# Designing a minibinder for SUKH-1

The target is the SMI1/KNR4 family protein SUKH-1 from Micromonosporaceae.

Target sequence: MEIAGRIAEWLSTGPHLFGEPGLSEAELRRAEETFGLAFPPLLREVLALVHPMPRQITPQPGIYQAPSQVPDWRLRDVERTQTLIGIPPDGVLYDVEENDFWWNAWGPRPETIPERLTVATRELARVPGLIPLFGHLRVAASDDSPVFSLIQTRVSLYAVTLADLGDDETRRAAVQSATWPVGTVPFWSELCAYANHRDTGSPLGRLGSGGF

Starting binder: VDLDADIDSMDKDDLLDYLVELLELIYKKRGQEMSEETKKLIRKEFQKEDPSHLKFFIKVIQKLAKQ

All structures and outcomes here come from a structure prediction model, and none has been tested experimentally.

## The middle of helix 3 and its neighbor, helix 2

K55E/F56Y is predicted to impair binding severely. In the starting binder's helix 3, Phe56 lies against target Ile87, Asp90, Gly91, Tyr94 and Gln152, while Lys55 only grazes target Tyr94. The variant has no reliable placement, so neither the charge reversal nor the added hydroxyl can be singled out.

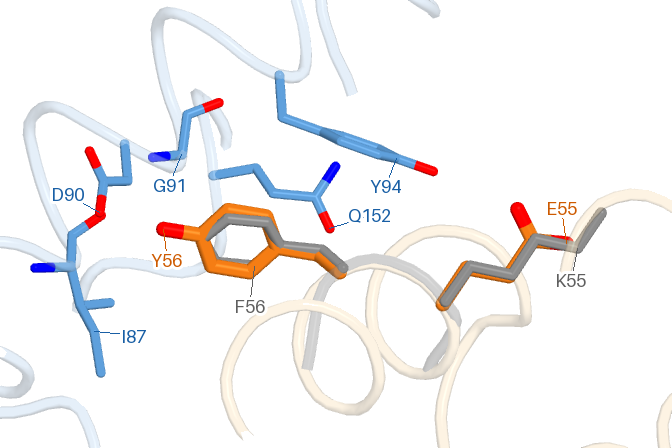
K55E/F56Y, overlaid on the parent pose near target Ile87, Gly91 and Tyr94, with old side chains gray, new ones orange and target residues blue. Each close-up shows one of several predicted models, with close polar atoms joined by dashes; the description keeps to bonds found in a majority of the models.

With E37D/F56Y, predicted affinity is much lower. The binder shifts, and its Tyr56 loses target Ile87 and Asp90, suggesting that the hydroxyl fits poorly. In helix 2, the shorter Asp37 leaves target Pro59 and just reaches Pro61 and Gly62. Binder Ser52 also loses its hydrogen bond to target Gln152.

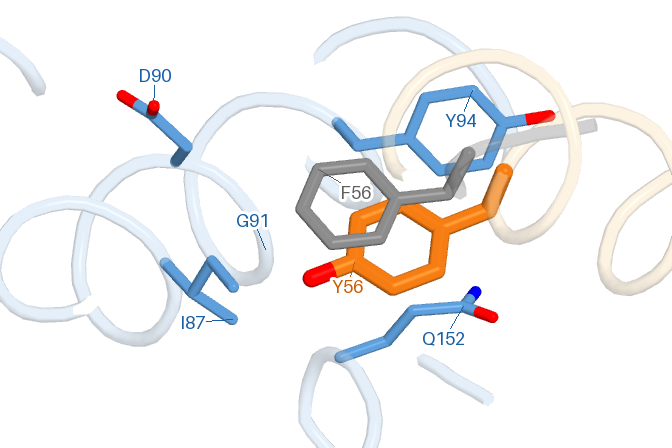
F56Y beside target Ile87, Asp90, Gly91, Tyr94 and Gln152.

E37W/K59Y also lowers predicted affinity sharply. Binder Glu37 and Lys59 rest against target Pro59 and Tyr94, respectively. Rigid rings may not fit where these flexible chains do, but the variant's position is too uncertain to tell.

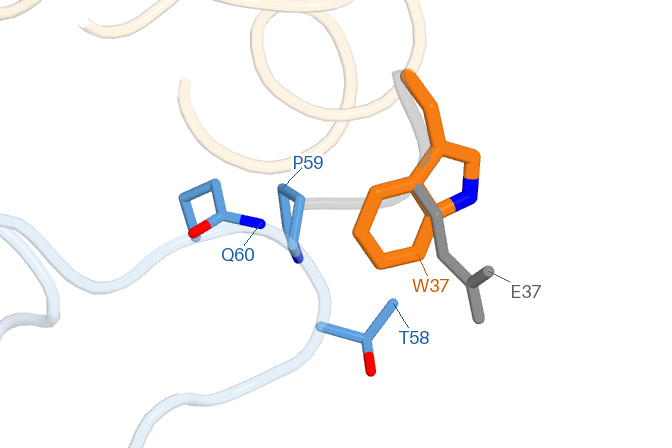
E37W near target Thr58, Pro59 and Gln60.

## Helix 1 and the two ends of helix 3

R30Q/L64F is predicted to improve binding. Binder Arg30, in helix 1, sits near the like-charged target Arg80; neutral Gln30 removes that likely repulsion and lightly meets target Gln56 and Pro67. In helix 3, Phe64 keeps the leucine's contacts with target Arg80 and Thr83 and adds Ser68 and Leu84. Either change could help, and both enter the parent sequence, the design on which subsequent variants are built.

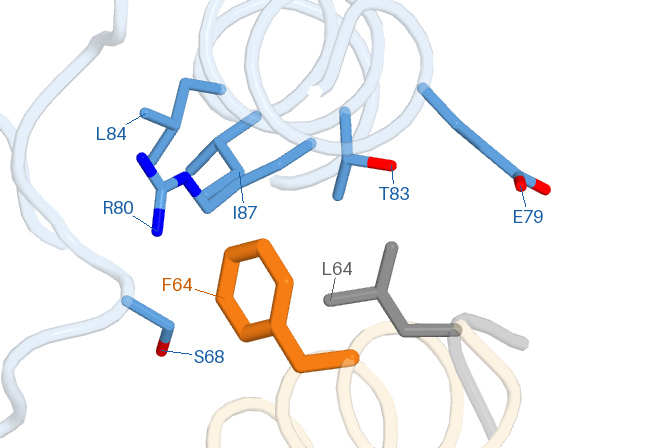
L64F among target Ser68, Arg80, Thr83 and Leu84.

Predicted affinity falls with T38L/S52N/V60I. Binder Leu38 and Ile60 keep their predecessors' partners, target Pro59 and Ile87. At the start of helix 3, Ser52 hydrogen-bonds to target Asn99 and Gln152, whereas the longer Asn52 loses Gln152, a plausible cause of the decline.

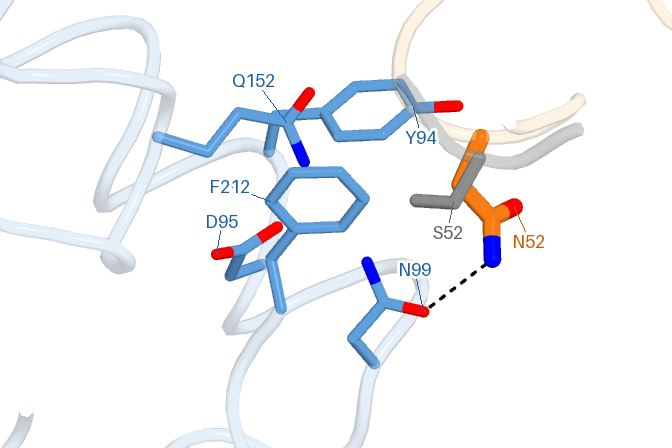
S52N beside target Tyr94, Asn99, Gln152 and Phe212.

Y27L/K63T/Q67Y is predicted to weaken binding greatly. Binder Leu27 trades the tyrosine's contacts with target Pro59 and Pro67 for Ile57. Short, neutral Thr63 cannot keep the lysine's salt bridge to target Asp90, and Tyr67, at the binder's tip, loses the glutamine's hydrogen bond to target Thr83. These losses may add up.

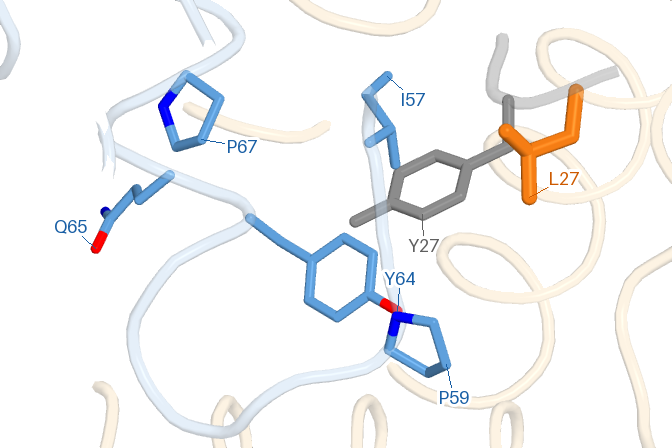
Y27L near target Ile57, Pro59 and Pro67.

For V20I/I61Q, predicted affinity is higher. Binder position 20, in helix 1, makes no consistent target contact with either side chain. Nor does Ile61 in helix 3, though Gln61 brushes target Ser68. Binder Gln67 gains a hydrogen bond to the backbone of target Arg80, so the benefit may be indirect. Both substitutions join the parent sequence.

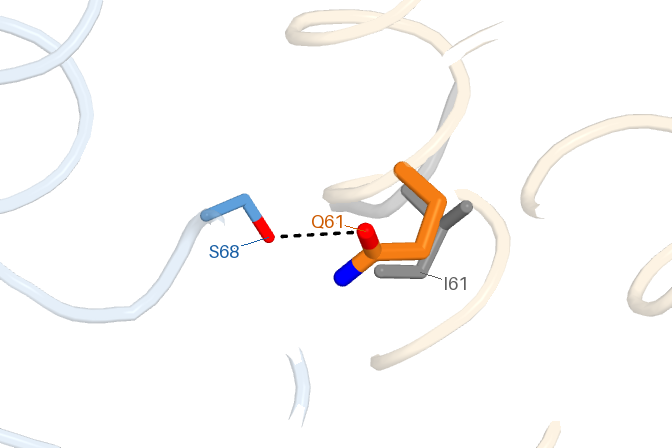
I61Q beside target Ser68.

L41M/K55F/Q67D brings a large drop in predicted affinity, and the model cannot place the binder with confidence. In the parent, Leu41 of helix 2 covers target Pro59 and Gln60, Lys55 skims target Tyr94, and Gln67 hydrogen-bonds to target Thr83 and the backbone of Glu79 and Arg80. Aspartate cannot donate side-chain hydrogen bonds as glutamine does, and might be repelled by target Glu79.

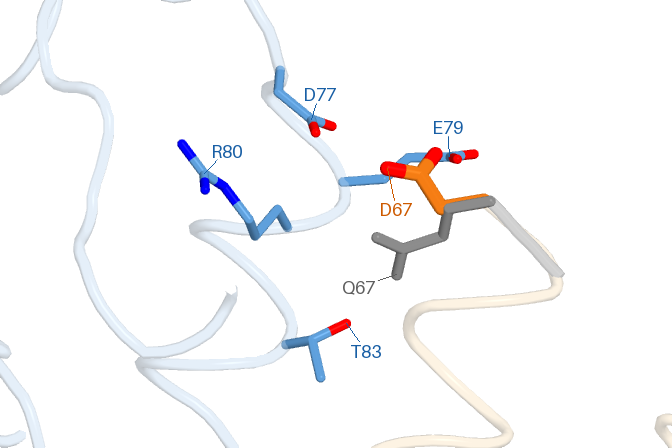
Q67D, overlaid on the parent pose near target Asp77, Glu79, Arg80 and Thr83.

S52Y/Q61I is predicted to impair binding heavily. Binder Tyr52 leans on target Asn99 but loses the serine's hydrogen bonds to Asn99 and Gln152 and its contact with Phe212, suggesting that this site needs something small. Restoring binder Ile61 leaves the faint contact with target Ser68, though it may also undo the earlier gain.

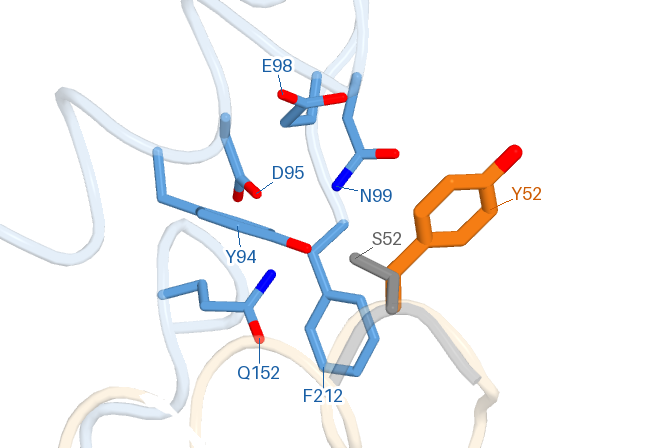
S52Y beside target Asn99, Gln152 and Phe212.

## The target's proline-rich loop and the patch around Arg80

Under E37D/K55F, predicted affinity is far lower, and no dependable arrangement emerges. Shortening binder Glu37 may cost its contact with target Pro59. Binder Lys55 hardly meets target Tyr94, so its contacts do little to explain why variants replacing it fare so poorly.

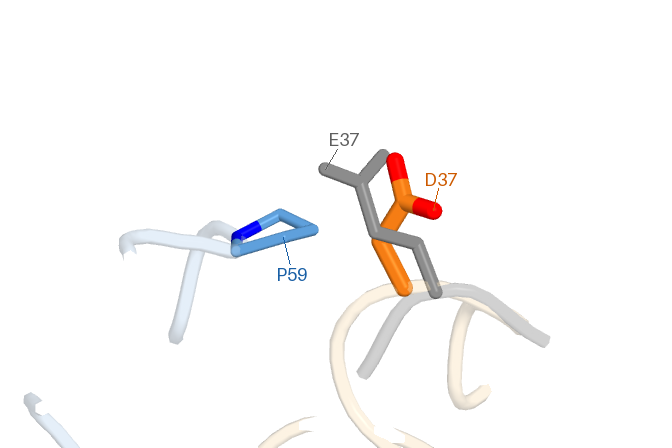
E37D, overlaid on the parent pose near target Pro59.

L23Y/F64S is predicted to reduce affinity steeply. In binder helix 1, Tyr23 exchanges the leucine's marginal contact with target Tyr64 for equally slight ones with Ile63 and Ala66. Binder Ser64 loses target Thr83 and Leu84 and scarcely reaches Ser68 and Arg80. Removing the ring probably leaves this patch underfilled.

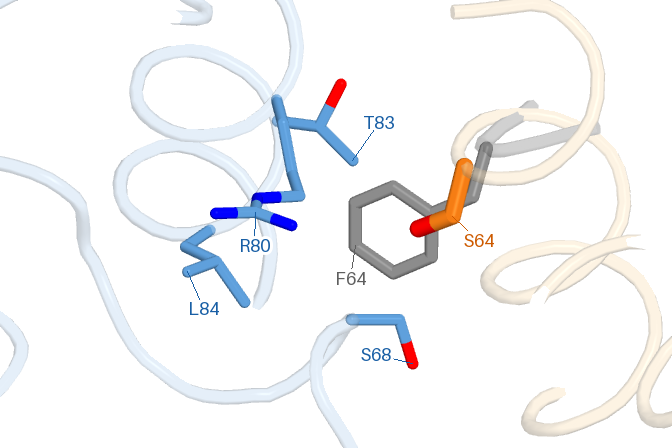
F64S among target Ser68, Arg80, Thr83 and Leu84.

Q32E/F64Y is predicted to impair binding. In the loop after binder helix 1, Glu32 loses the glutamine's contact with target Gln56. Binder Tyr64 hydrogen-bonds to target Asp77 but leaves Ser68 and Leu84, and binder Gln67 loses its bond to the target Arg80 backbone. The new polar contact apparently does not repay these losses.

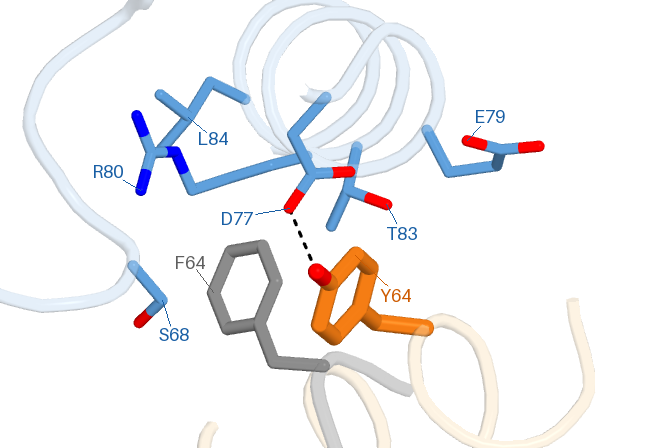
F64Y near target Ser68, Asp77, Arg80 and Leu84.

L23N/Y27W leaves predicted affinity essentially unchanged, and the parent sequence stays. Binder Asn23 turns a faint contact with target Tyr64 into a hydrogen bond, and binder Glu45 gains one to the target Gly62 backbone. However, Trp27 only skims target Ile57, Tyr64 and Pro67, where the tyrosine sat firmly against Ile57 and Pro67. Gains and losses may cancel.

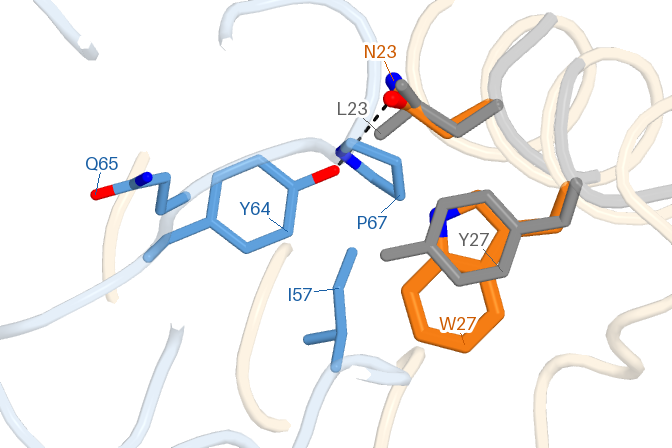
L23N/Y27W beside target Ile57, Tyr64 and Pro67.

Predicted affinity is lower for T38M/Q61Y. Binder Met38 lies against target Ile57, replacing the threonine's light touch on Pro59. Binder Tyr61 trades a slight contact with target Ser68 for Ala66 and Gln69, hydrogen-bonding to the latter. These fuller contacts do not explain the decline.

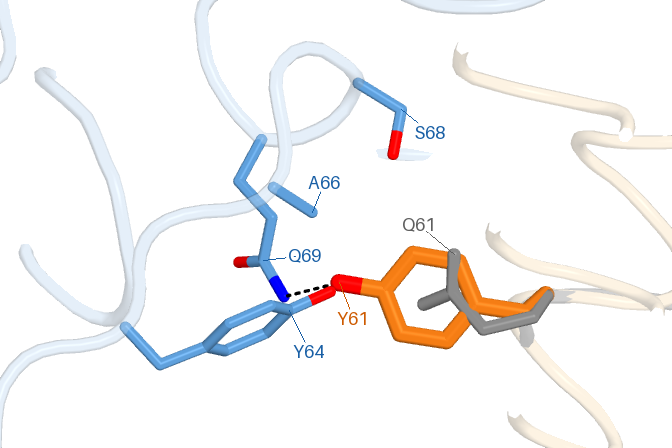
Q61Y near target Ala66, Ser68 and Gln69.

E37Y/K59W/F64T is predicted to damage binding severely, leaving the binder's position unresolved. Bulky rings replace binder Glu37 and Lys59, beside target Pro59 and Tyr94, while a small threonine replaces the ring that reached target Leu84. Crowding and underfilling are both possible.

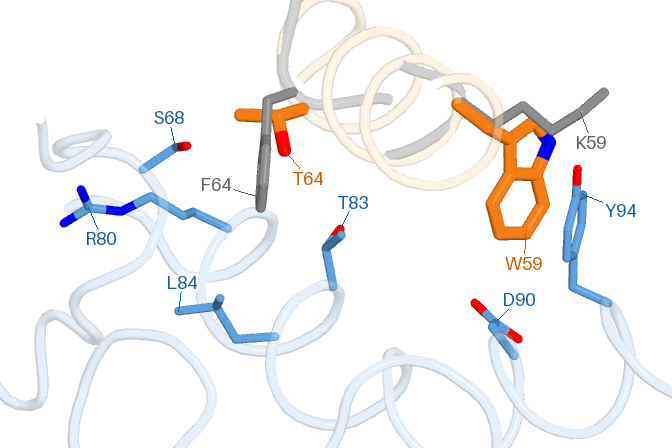
K59W and F64T, overlaid on the parent pose near target Arg80, Leu84, Asp90 and Tyr94.

With E37Y/L41Q/F64W, predicted affinity drops. Binder Tyr37 moves from target Pro59 to Gln60 and hydrogen-bonds to the Gly62 backbone, while polar Gln41 gives up the leucine's hold on target Pro59 and Gln60. Binder Trp64 retains target Arg80 and Leu84, with a backbone hydrogen bond to Arg80, but loses Ser68 and Thr83. A larger ring does not necessarily fit better.

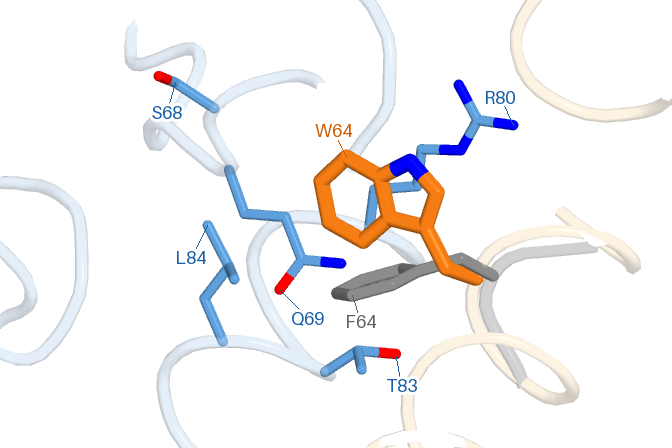
F64W among target Ser68, Arg80, Thr83 and Leu84.

E37M/L41F/F56L makes predicted affinity much lower and yields no trustworthy complex. It alters both helix 2 residues resting on target Pro59 and removes the binder's ring beside target Gly91 and Tyr94. Leucine may cover that surface less well, though its effect cannot be separated from the others.

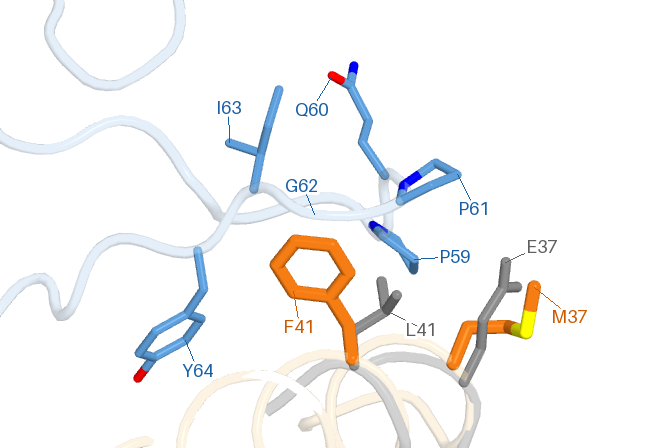
E37M and L41F, overlaid on the parent pose along the target loop from Pro59 to Tyr64.

I26V/Q32F/F46W is predicted to improve binding, and all three substitutions are kept. Binder Gln32 meets only target Gln56, whereas Phe32 spreads across Pro54, Arg55, Gln56 and Pro67; prolines offer good nonpolar surfaces for a ring. In helix 1, Val26 newly grazes target Ser68, and Gln30 gains hydrogen bonds to the backbone of target Pro67 and Ser68. In helix 2, Trp46 loses the phenylalanine's contact with target Tyr64. Phe32 is a plausible contributor, but is not tested alone.

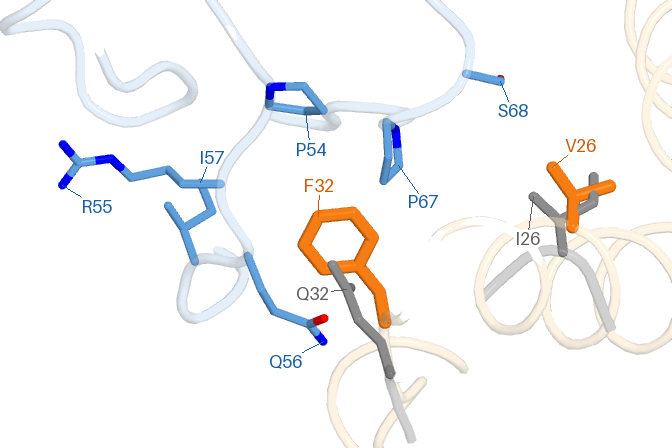
I26V and Q32F near target Pro54, Arg55, Gln56, Pro67 and Ser68.

## The whole interface

The best design carries V20I/I26V/R30Q/Q32F/F46W/I61Q/L64F. Its interface is modelled with confidence, and its predicted affinity is far higher than the starting binder's.

Final binder: VDLDADIDSMDKDDLLDYLIELLELVYKKQGFEMSEETKKLIRKEWQKEDPSHLKFFIKVQQKFAKQ

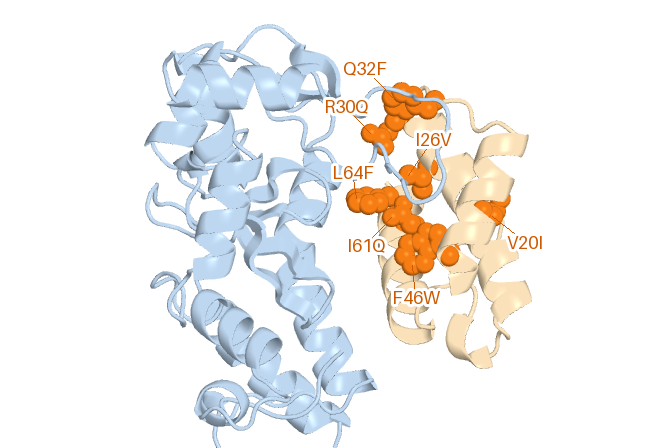
The final complex, with the target pale blue, the binder pale orange and side chains that differ from the start as orange spheres.

Because every variant combines substitutions, preferences at single positions are inferences. On binder helix 3, the predictions favor phenylalanine at 56, against target Ile87, Gly91 and Tyr94, and at 64, against target Arg80, Thr83 and Leu84. Around these rings they favor a small hydrogen-bonding Ser52 for target Asn99 and Gln152, Lys59 along target Tyr94, Lys63 opposite target Asp90, and Gln67 for target Thr83 and the nearby backbone.

Along the target's proline-rich loop, they favor aromatic residues at binder positions 27 and 32, a neutral, polar Gln30, and retention of Glu37 and Leu41.

They disfavor a positive charge at binder position 30 near target Arg80, smaller or larger replacements for either helix 3 phenylalanine, bulk at 52 or 59, and replacing Lys55. An added hydrogen bond is no assurance of higher predicted affinity, especially when existing packing is lost.